Target, a probable 2-phosphosulfolactate phosphatase from Bacteroidota: MSGKEQKLELAFTPLLFRHDALSAPYVVVLIDILRATTSICTAFAHGVEAMIPVASLEEARHYKEWGYIIAAEREGIKPDFADLGNSAFHFMKPKLRGKTIVYSTTNGTQAFSVVGYTIDVVIGAFVNLSTLTKWLIEDGRNIYLLCAGWKGNFNLEDTVFAGALAASLMQSSQIIIQSDAVMASIDLWNLAKNNLAEYLLKTEHSQRLKRLGLDDVIPYSLTFDTCPVVPVARNGMIRLATQTNHEHFYD

Starting binder, a nanobody numbered sequentially along its chain: QVQLQESGGGLVQAGGSLRLSCAASGTVFNLNIMGWYRQAPGKQREWVAGIPIPGDTKYADFVKGRFTISRDNAKNTVFLQMNSLKPEDTAVYYCNRELSYEPDEDEPWGKGTQVTVSS

Folding the sequences together gives this model.
């Protein structure tokens, strides 16, 4: 530990994200618990080599013409041209090991555009909580938690996870709280943590997935530390973080 | 402001080389497959090369082996190294994102950069 301070900030939705809320250098933690960031963590834990997040189905189709494997959904539904939808279980398939997957969802992939492509974005979900916490402390940059929400609206599952991550980070004396938003997320996590499934399975988005028959992944999404990986988006590509003692930080 | 700015063209003798550059806005560049196109007088614009990610490239048959496309995602820049140039390569060269469908008339294009290859 270098003894350096790391400031912690949170945006409840992409509409509240501000590039000037933290001084550089900082890393963004993208949070989209149901389903994007859970799915991404799962894919990398099962040996996917890289993912390319694209914002539109038109661009995803163009990558398919180039021979890429496509995982896509719009409001839960897999388009006919896509090879995969957005269930974490679909990314566990052994045939995906070593592959590059083009990835497009209604909500999660659009959050990358808000941050821009010159800032490192790490992927956070309950499934990688402890591994992500350790990585962020060792990395040492200021930390900006970004909840993807749903179509610009606040949602509970993202914010409860943000609170869980903030609470875990605060066990390090390096972490400095920047805003009321971080404090509020920790309070929400403390309210939810002893009944997490009951608290989050009844949310608006969980009920929407249930109506679509896509709720089988929800209990999995609320498990802790089944994916000991840190996917990092850098320059339009998602790859596993390397153990290079912050060399990417100085490049 | 300017969404696409091509540069690096000029007059060169047959057999020579040029390196083209394209600075693109984030809106055009990010998450897009980038490509080079060219247009000779009286002809339709034609695709030359494409690059979805660094190191993954495709080329039109008429330039394969002579041209190399590359991209620098950190700087939103696309390059075209043109070697063994022929008079047939004379055209205005444009960069843009690739589309899998016909673009509408509002699709942004830069002014291009003129490449002239003398015999």
């Amino acid at each position: 530990m270098s003894g350096k301070e790391q400031k912690l900030e949170l945006a409840f939705t992409p509409l509240l994200f501000r590039h000037d809320a933290l001084s550089a250098p900082y890393v963004v933690v993208l949070i989209d618990i149901l389903r994007a960031t859970t799915s991404i963590c799962t894919a990398f834990a099962h040996g996917v080599e890289a993912m390319i997040p694209v914002a539109s189905l038109e661009e995803a189709r163009h990558y398919k013409e180039w021979g890429y494997i496509i995982a896509a959904e719009r409001e839960g539904i897999k388009p006919d041209f896509a090879d995969l939808g957005n269930s974490a279980f679909h990314f566990m398939k052994p045939k995906l090991r070593g592959k590059t997957i083009v990835y497009s969802t209604t909500n999660g992939t659009q959050a990358f555009s808000v941050v821009g492509y010159t800032i490192d974005v790490v992927i956070g979900a309950f499934v990688n909580l402890s591994t992500l916490t350790k990585w962020l402390i060792e990395d040492g940059r200021n930390i900006y938690l970004l909840c993807a929400g749903w179509k610009g609206n606040f949602n509970l599952e993202d914010t409860v996870f943000a609170g869980a991550l903030a609470a875990s980070l605060m066990q390090s004396s390096q972490i400095i709280i920047q805003s009321d938003a971080v404090m509020a997320s920790i309070d929400l996590w403390n309210l939810a943590k002893n009944n997490l499934a009951e608290y989050l399975l009844k949310t608006e988005h969980s009920q929407r997935l249930k109506r679509l028959g896509l709720d089988d992944v929800i209990p999995y999404s609320l498990t802790f530390d089944t994916c000991p990986v840190v996917p990092v988006a850098r320059n339009g590509m998602i790859r596993l973080a390397t153990q290079t003692n912050h060399e990417h930080f100085y490049d | 402001q300017v969404q696409l700015q091509e540069s690096g063209g000029g007059l060169v003798q047959a057999g020579g080389s040029l390196r083209l550059s394209c600075a693109a806005s984030g809106t055009v560049f990010n998450l897009n497959i980038m490509g080079w196109y060219r247009q000779a007088p009286g002809k339709q614009r034609e695709w030359v090369a494409g690059i979805p990610i660094p190191g993954d490239t495709k080329y039109a048959d008429f330039v394969k082996g002579r041209f190399t496309i590359s991209r620098d995602n950190a700087k939103n820049t696309v390059f075209l190294q043109m070697n063994s140039l022929k008079p047939e390569d004379t055209a205005v060269y444009y960069c843009n994102r690739e589309l899998s469908y016909e673009p509408d008339e509002d699709e942004p294009w830069g002014k291009g950069t003129q490449v002239t290859v003398s015999s």

The site combined a target helix carrying E59, H62, Y63 and W66 with neighbouring strands and loops, including P53, Y68, Y117 and N235 to M237. The nanobody's CDR1 reached from the helix to Y117, CDR2 lay against the aromatic residues and M237, and CDR3 met H62 and W66. All structures here were predicted, and every binding outcome was computed from them rather than measured. The starting binder was the first working design.

The first mutant was N30→K + G50→I. Binder N30 had rested on target Y117, while G50 only grazed target W66. The predicted grip on the target loosened sharply. No reliable pose emerged, so neither the new charge nor the added bulk could be singled out.

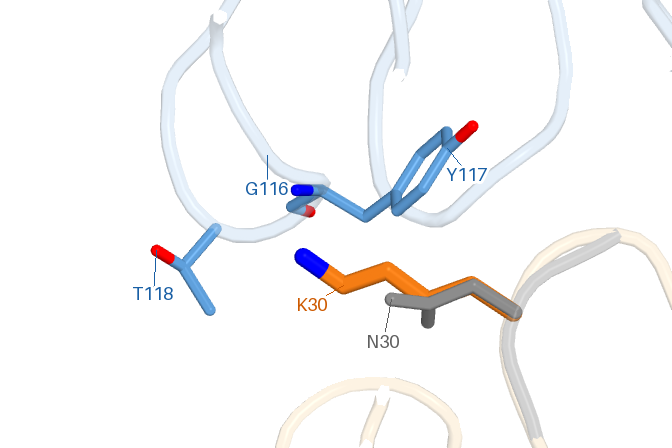
N30→K beside target G116, Y117 and T118, with the old side chain in gray, the new one in orange and target residues in blue. Throughout, dashed lines are the polar contacts of just the one model drawn; only those that persist from model to model count as bonds in the text.

T57→K + K58→L altered two CDR2 residues at target W66, which T57 brushed and K58 lay against. With these edits, the binder likely ranked far below the working design, and its position became uncertain. Lysine's long chain and terminal charge can both complement an indole ring, an arrangement leucine may have failed to replace.

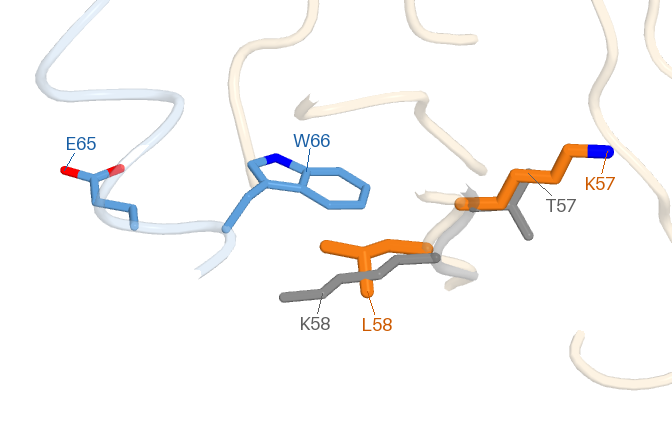
T57→K + K58→L near target E65 and W66.

G50→V changed only the glycine at the edge of target W66. The modelled interface was plausibly much less stable, with no dependable pose. A branched side chain may have crowded its neighbours in this arrangement of the loops.

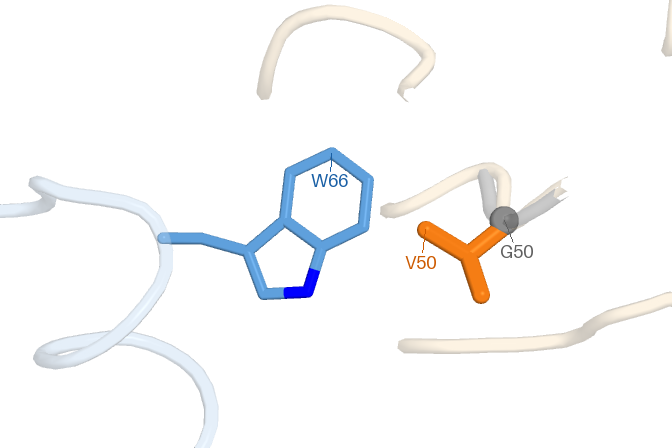
G50→V next to target W66.

L31→V + G50→V paired that edit with a smaller residue in CDR1, where L31 had packed against target P53, V54 and Y117. Versus the working design, this mutant was predicted to be about an equally good binder, and it was not carried forward. The pose shifted: V31 made a backbone hydrogen bond to target Y117, and binder N30 left that ring to hydrogen-bond with target S113. Binder P52 lost target Y63 and Y68, while V50 still only skimmed W66. L31→V thus offset the cost of G50→V, perhaps by letting the binder settle differently.

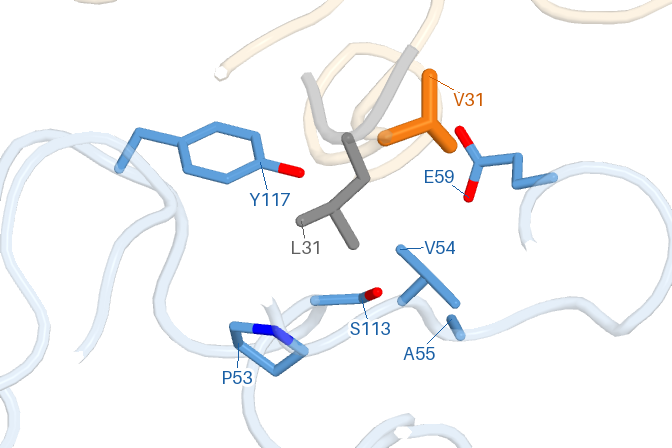
L31→V among target P53, V54, E59, S113 and Y117.

In I53→L + E98→G, the old isoleucine had touched target M237, and the glutamate had hydrogen-bonded to target H62 and W66. Taken together, the edits appeared to strongly disfavor predicted binding. The complex could not be modelled with confidence. Removing the carboxylate was a plausible cause, although the leucine was not tested separately.

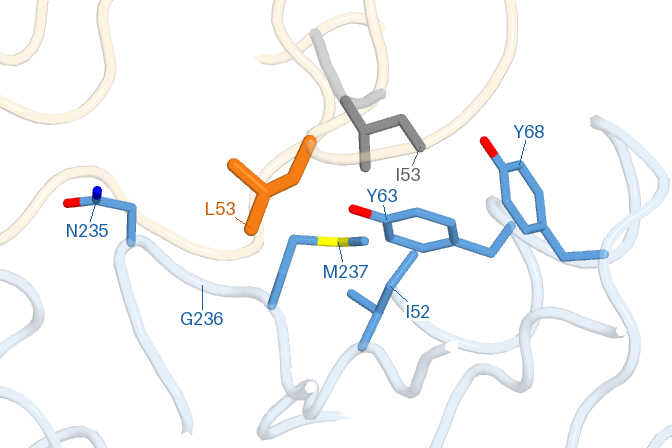
I53→L near target I52, Y63, Y68 and M237.

L31→F placed an aromatic ring where leucine had met target P53, V54 and Y117. The computed grip tightened, and this mutant became the working design. F31 kept target P53 and Y117, gave up V54, reached F112 and G236, and formed a backbone hydrogen bond to Y63. Binder I53 and P54 also gained packing. The larger, flat side chain probably filled this mostly nonpolar hollow more completely.

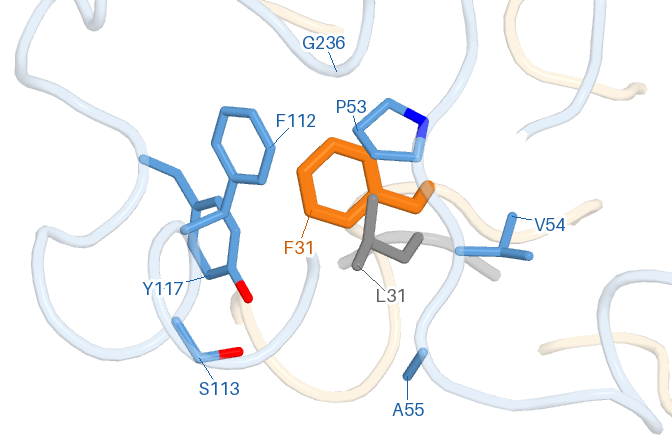
L31→F among target P53, V54, F112, Y117 and G236.

I53→V + L99→I trimmed the residue lying on target G236 and M237 and reshaped one that had only slight contact with target E59 and H62. With both edits, the binder was predicted to rank above the working design, and both were kept. V53 packed against target I52 and M237, while I99 remained peripheral. Binder F29, N73 and the F31 backbone gained contacts with target Y117, though binder P54 lost its recent packing. The shorter valine may have eased the fit, but the two edits could not be separated.

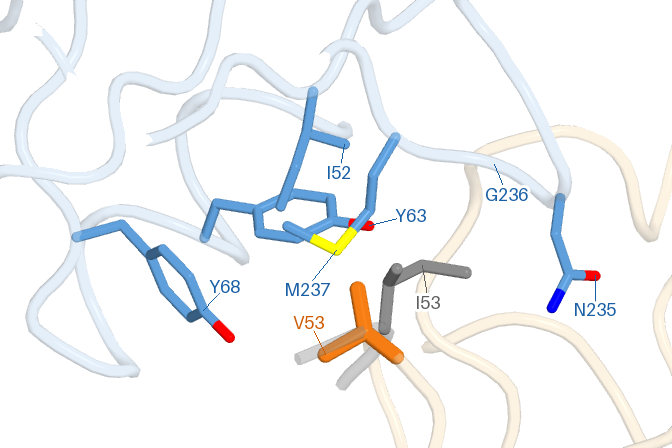
I53→V beside target I52, G236 and M237.

N30→F replaced the polar side chain resting on target Y117. The predicted interface was much less stable. F30 did spread across target Y117, N235 and G236, but binder F29 and the F31 backbone lost their links to Y117, and binder N32 let go of target E59. The ring's local gains apparently came at the expense of the rest of CDR1.

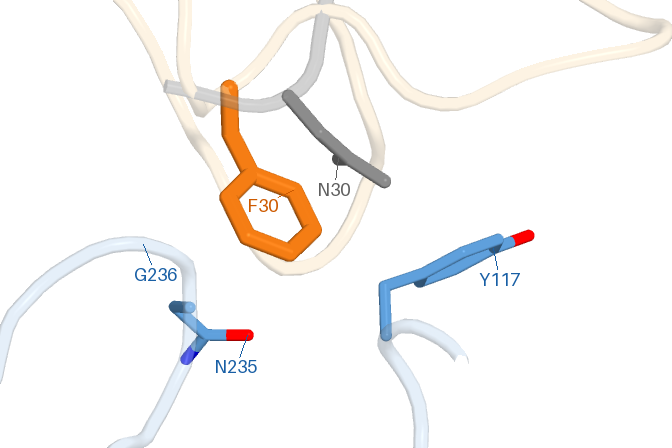
N30→F near target Y117, N235 and G236.

K58→V shortened the side chain lying along target W66. Versus the working design, this mutant was expected to be a far weaker binder, and no convincing pose was found. As a single edit, it showed that the position mattered. Valine probably lacked the reach or charge with which lysine engaged the ring.

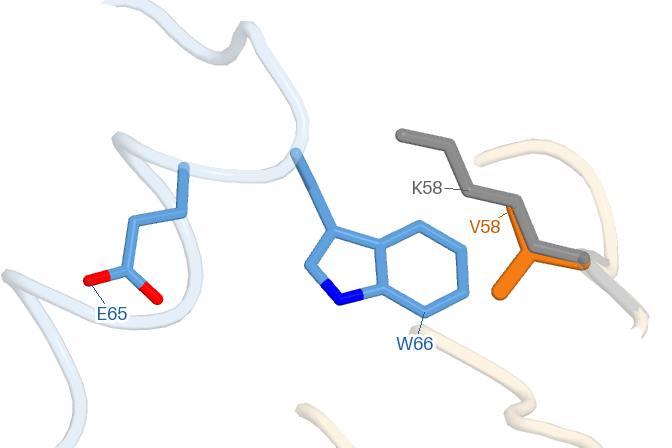
K58→V near target E65 and W66.

P52→R + V53→A changed the proline nestled among target Y63, W66 and Y68, along with the valine on target I52 and M237. Together they appeared highly unfavorable to binding in the model, leaving the pose unresolved. Exchanging a compact, rigid residue for a long charged one may have disturbed the loop, and alanine offered less surface for packing.

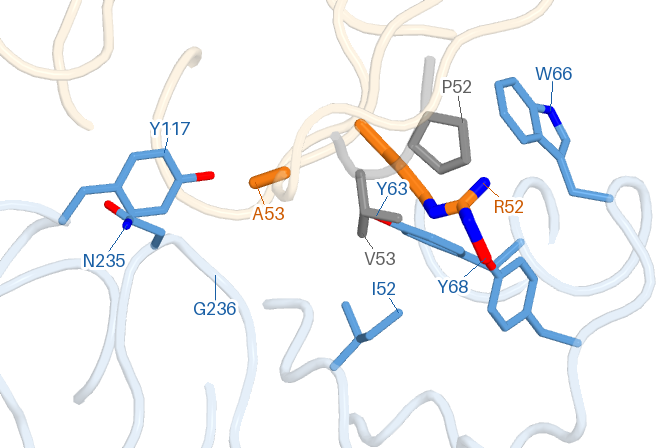
P52→R + V53→A among target I52, Y63, W66 and Y68.

N32→R + K58→Y replaced binder residues that touched target E59 and W66, respectively. The predicted grip loosened greatly. Arginine can pair with glutamate and tyrosine can stack on tryptophan, but no trustworthy pose showed either interaction. Matching chemistry may have counted for little without a matching shape.

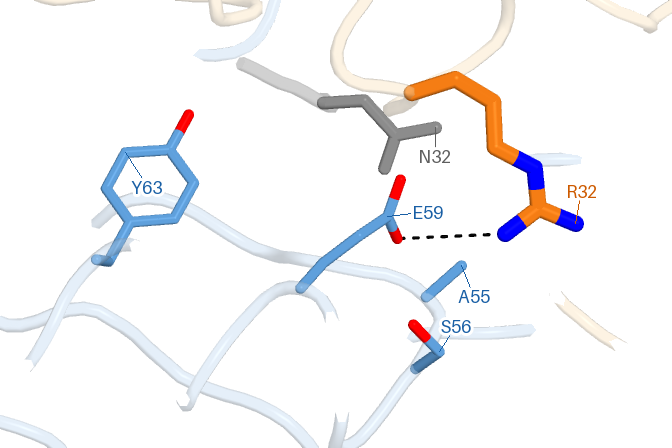
N32→R near target A55, S56, E59 and Y63.

N30→W + G50→M enlarged the residue on target Y117 and the glycine bordering target W66. With these edits, the modelled binder ranked far below the working design. In a shifted pose, W30 lay on target G116 and Y117 and hydrogen-bonded to the V115 backbone, while M50 reached target H62 and W66. Binder F29 and F31 both lost Y117, and F31 gained target V54 and A55. The added bulk may have displaced CDR1, though the contacts alone did not explain so large a drop.

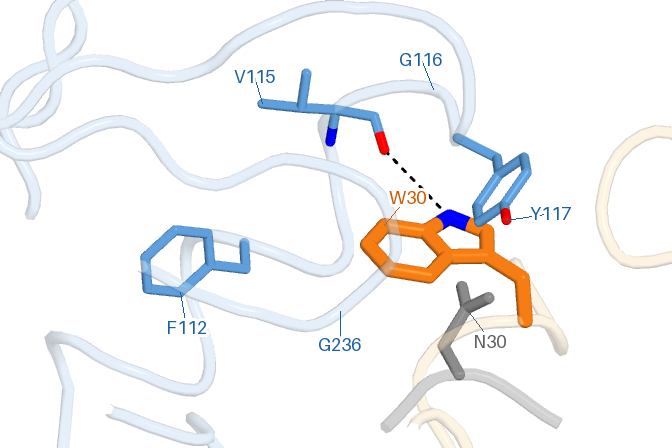
N30→W beside target V115, G116 and Y117.

I51→F + V53→I enlarged a residue scarcely in contact with target W66 and restored the original isoleucine at the position facing target I52 and M237. The computed interface was plausibly far less stable, and the binder had no well-defined placement. Since I53 had been accommodated earlier, F51 was the likelier cause, perhaps through crowding at the base of CDR2.

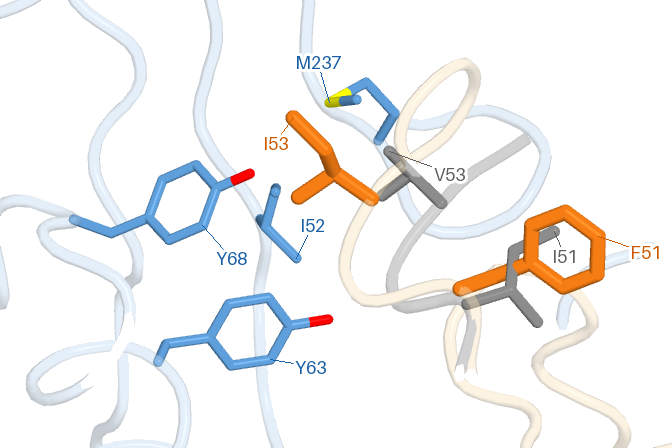
I51→F + V53→I near target I52, Y63, Y68 and M237.

N30→F + N32→S replaced the two asparagines that packed against target Y117 and E59. Versus the working design, this mutant was predicted to be the stronger binder, and it took over that role. The pose shifted, with F30 again covering target Y117, N235 and G236 while binder F29 and F31 withdrew from Y117. This time S32 hydrogen-bonded to target E59, binder R97 formed a salt bridge with the same glutamate, and framework N76 reached Y117. Because N30→F alone had fared badly, the serine made the difference in this context. Its small hydroxyl side chain probably let the binder engage E59 while accommodating the new ring.

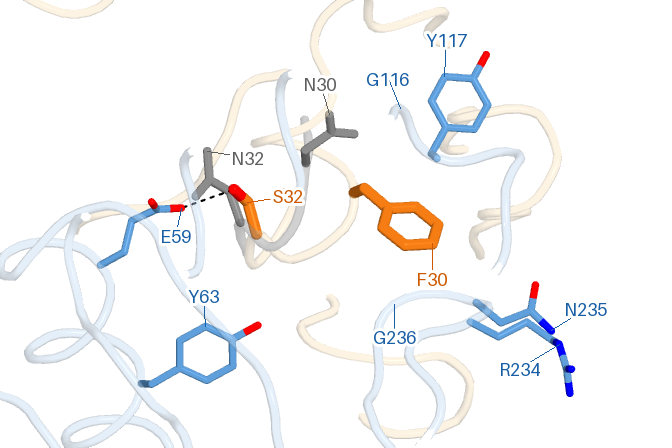
N30→F + N32→S near target E59, Y117, N235 and G236.

E98→Q + Y101→Q changed two CDR3 residues: E98 had hydrogen-bonded to target H62 and W66, and Y101 had leaned on H62. As a pair, they appeared to weaken predicted binding severely. Q98 retained a hydrogen bond to H62 but lost W66, Q101 hardly reached H62, and the salt bridge from binder R97 to target E59 disappeared. Neutral amides seemed poor substitutes for the carboxylate and the ring, although their shares of the loss were unknown.

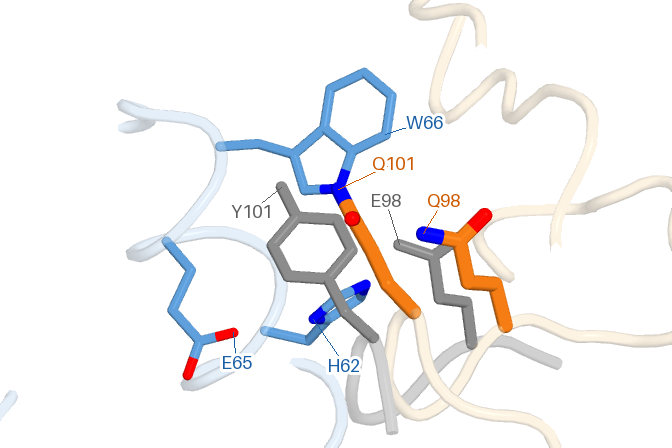
E98→Q + Y101→Q beside target H62, E65 and W66.

F31→I replaced the ring that packed against target I52, P53, F112 and G236, at a position whose backbone hydrogen-bonded to target Y63. The modelled grip loosened markedly. I31 touched only target Y117, and binder F30, N73 and N76 each lost packing too. Isoleucine was hydrophobic but probably too small to fill the hollow and steady its neighbours.

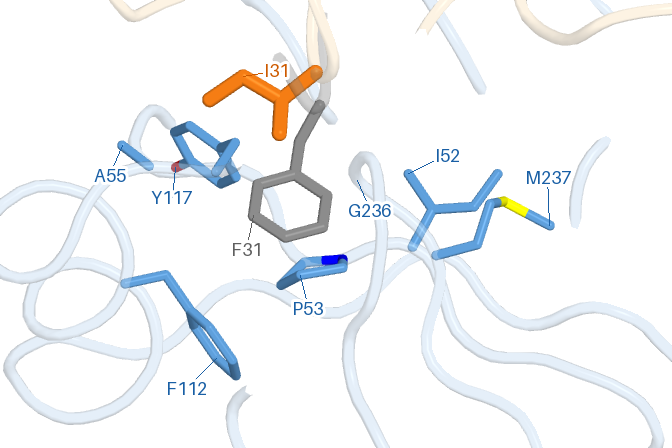
F31→I among target I52, P53, F112, Y117 and G236.

The best design overall carried N30→F + L31→F + N32→S + I53→V + L99→I. It had a confidently modelled interface and was predicted to bind far better than the starting nanobody.

Its sequence: QVQLQESGGGLVQAGGSLRLSCAASGTVFFFSIMGWYRQAPGKQREWVAGIPVPGDTKYADFVKGRFTISRDNAKNTVFLQMNSLKPEDTAVYYCNREISYEPDEDEPWGKGTQVTVSS

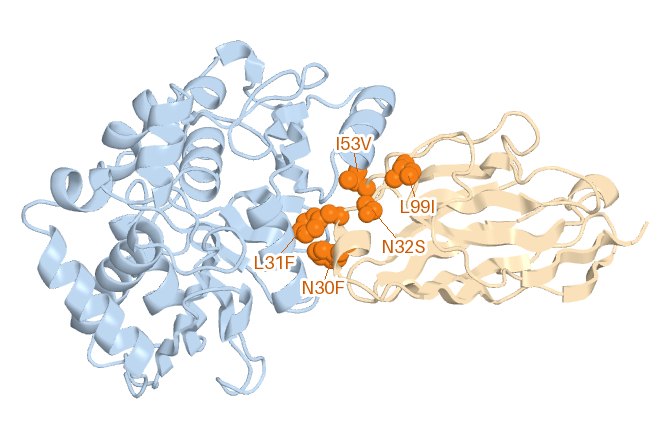
The whole final complex, with the target in pale blue, the binder in pale orange and side chains that differ from the start as orange spheres.

Against this target, the predictions favored an aromatic ring at binder position 31, set among target I52, P53, F112 and G236. A second phenylalanine at position 30, over target Y117 and N235, was favored only alongside serine at 32, which joined binder R97 in engaging target E59. Around the target's H62, Y63, W66 and Y68, the best model kept compact I33 and P52 for packing, D56 and E98 as acidic hydrogen-bond partners, the long K58 and the aromatic Y101. A modest nonpolar residue at binder position 53 suited target M237, and framework N73 hydrogen-bonded to the target's N235 backbone.

The predictions argued against replacing binder K58, shrinking F31 or stripping CDR3 of its carboxylate and ring. Bulk at binder position 50 was tolerated only with a compensating edit, and mutants with larger residues at 51 or 52 fared poorly, though neither position was tested alone. Added hydrophobic surface was favored where the surrounding loop could accommodate it and keep its polar contacts with the target helix.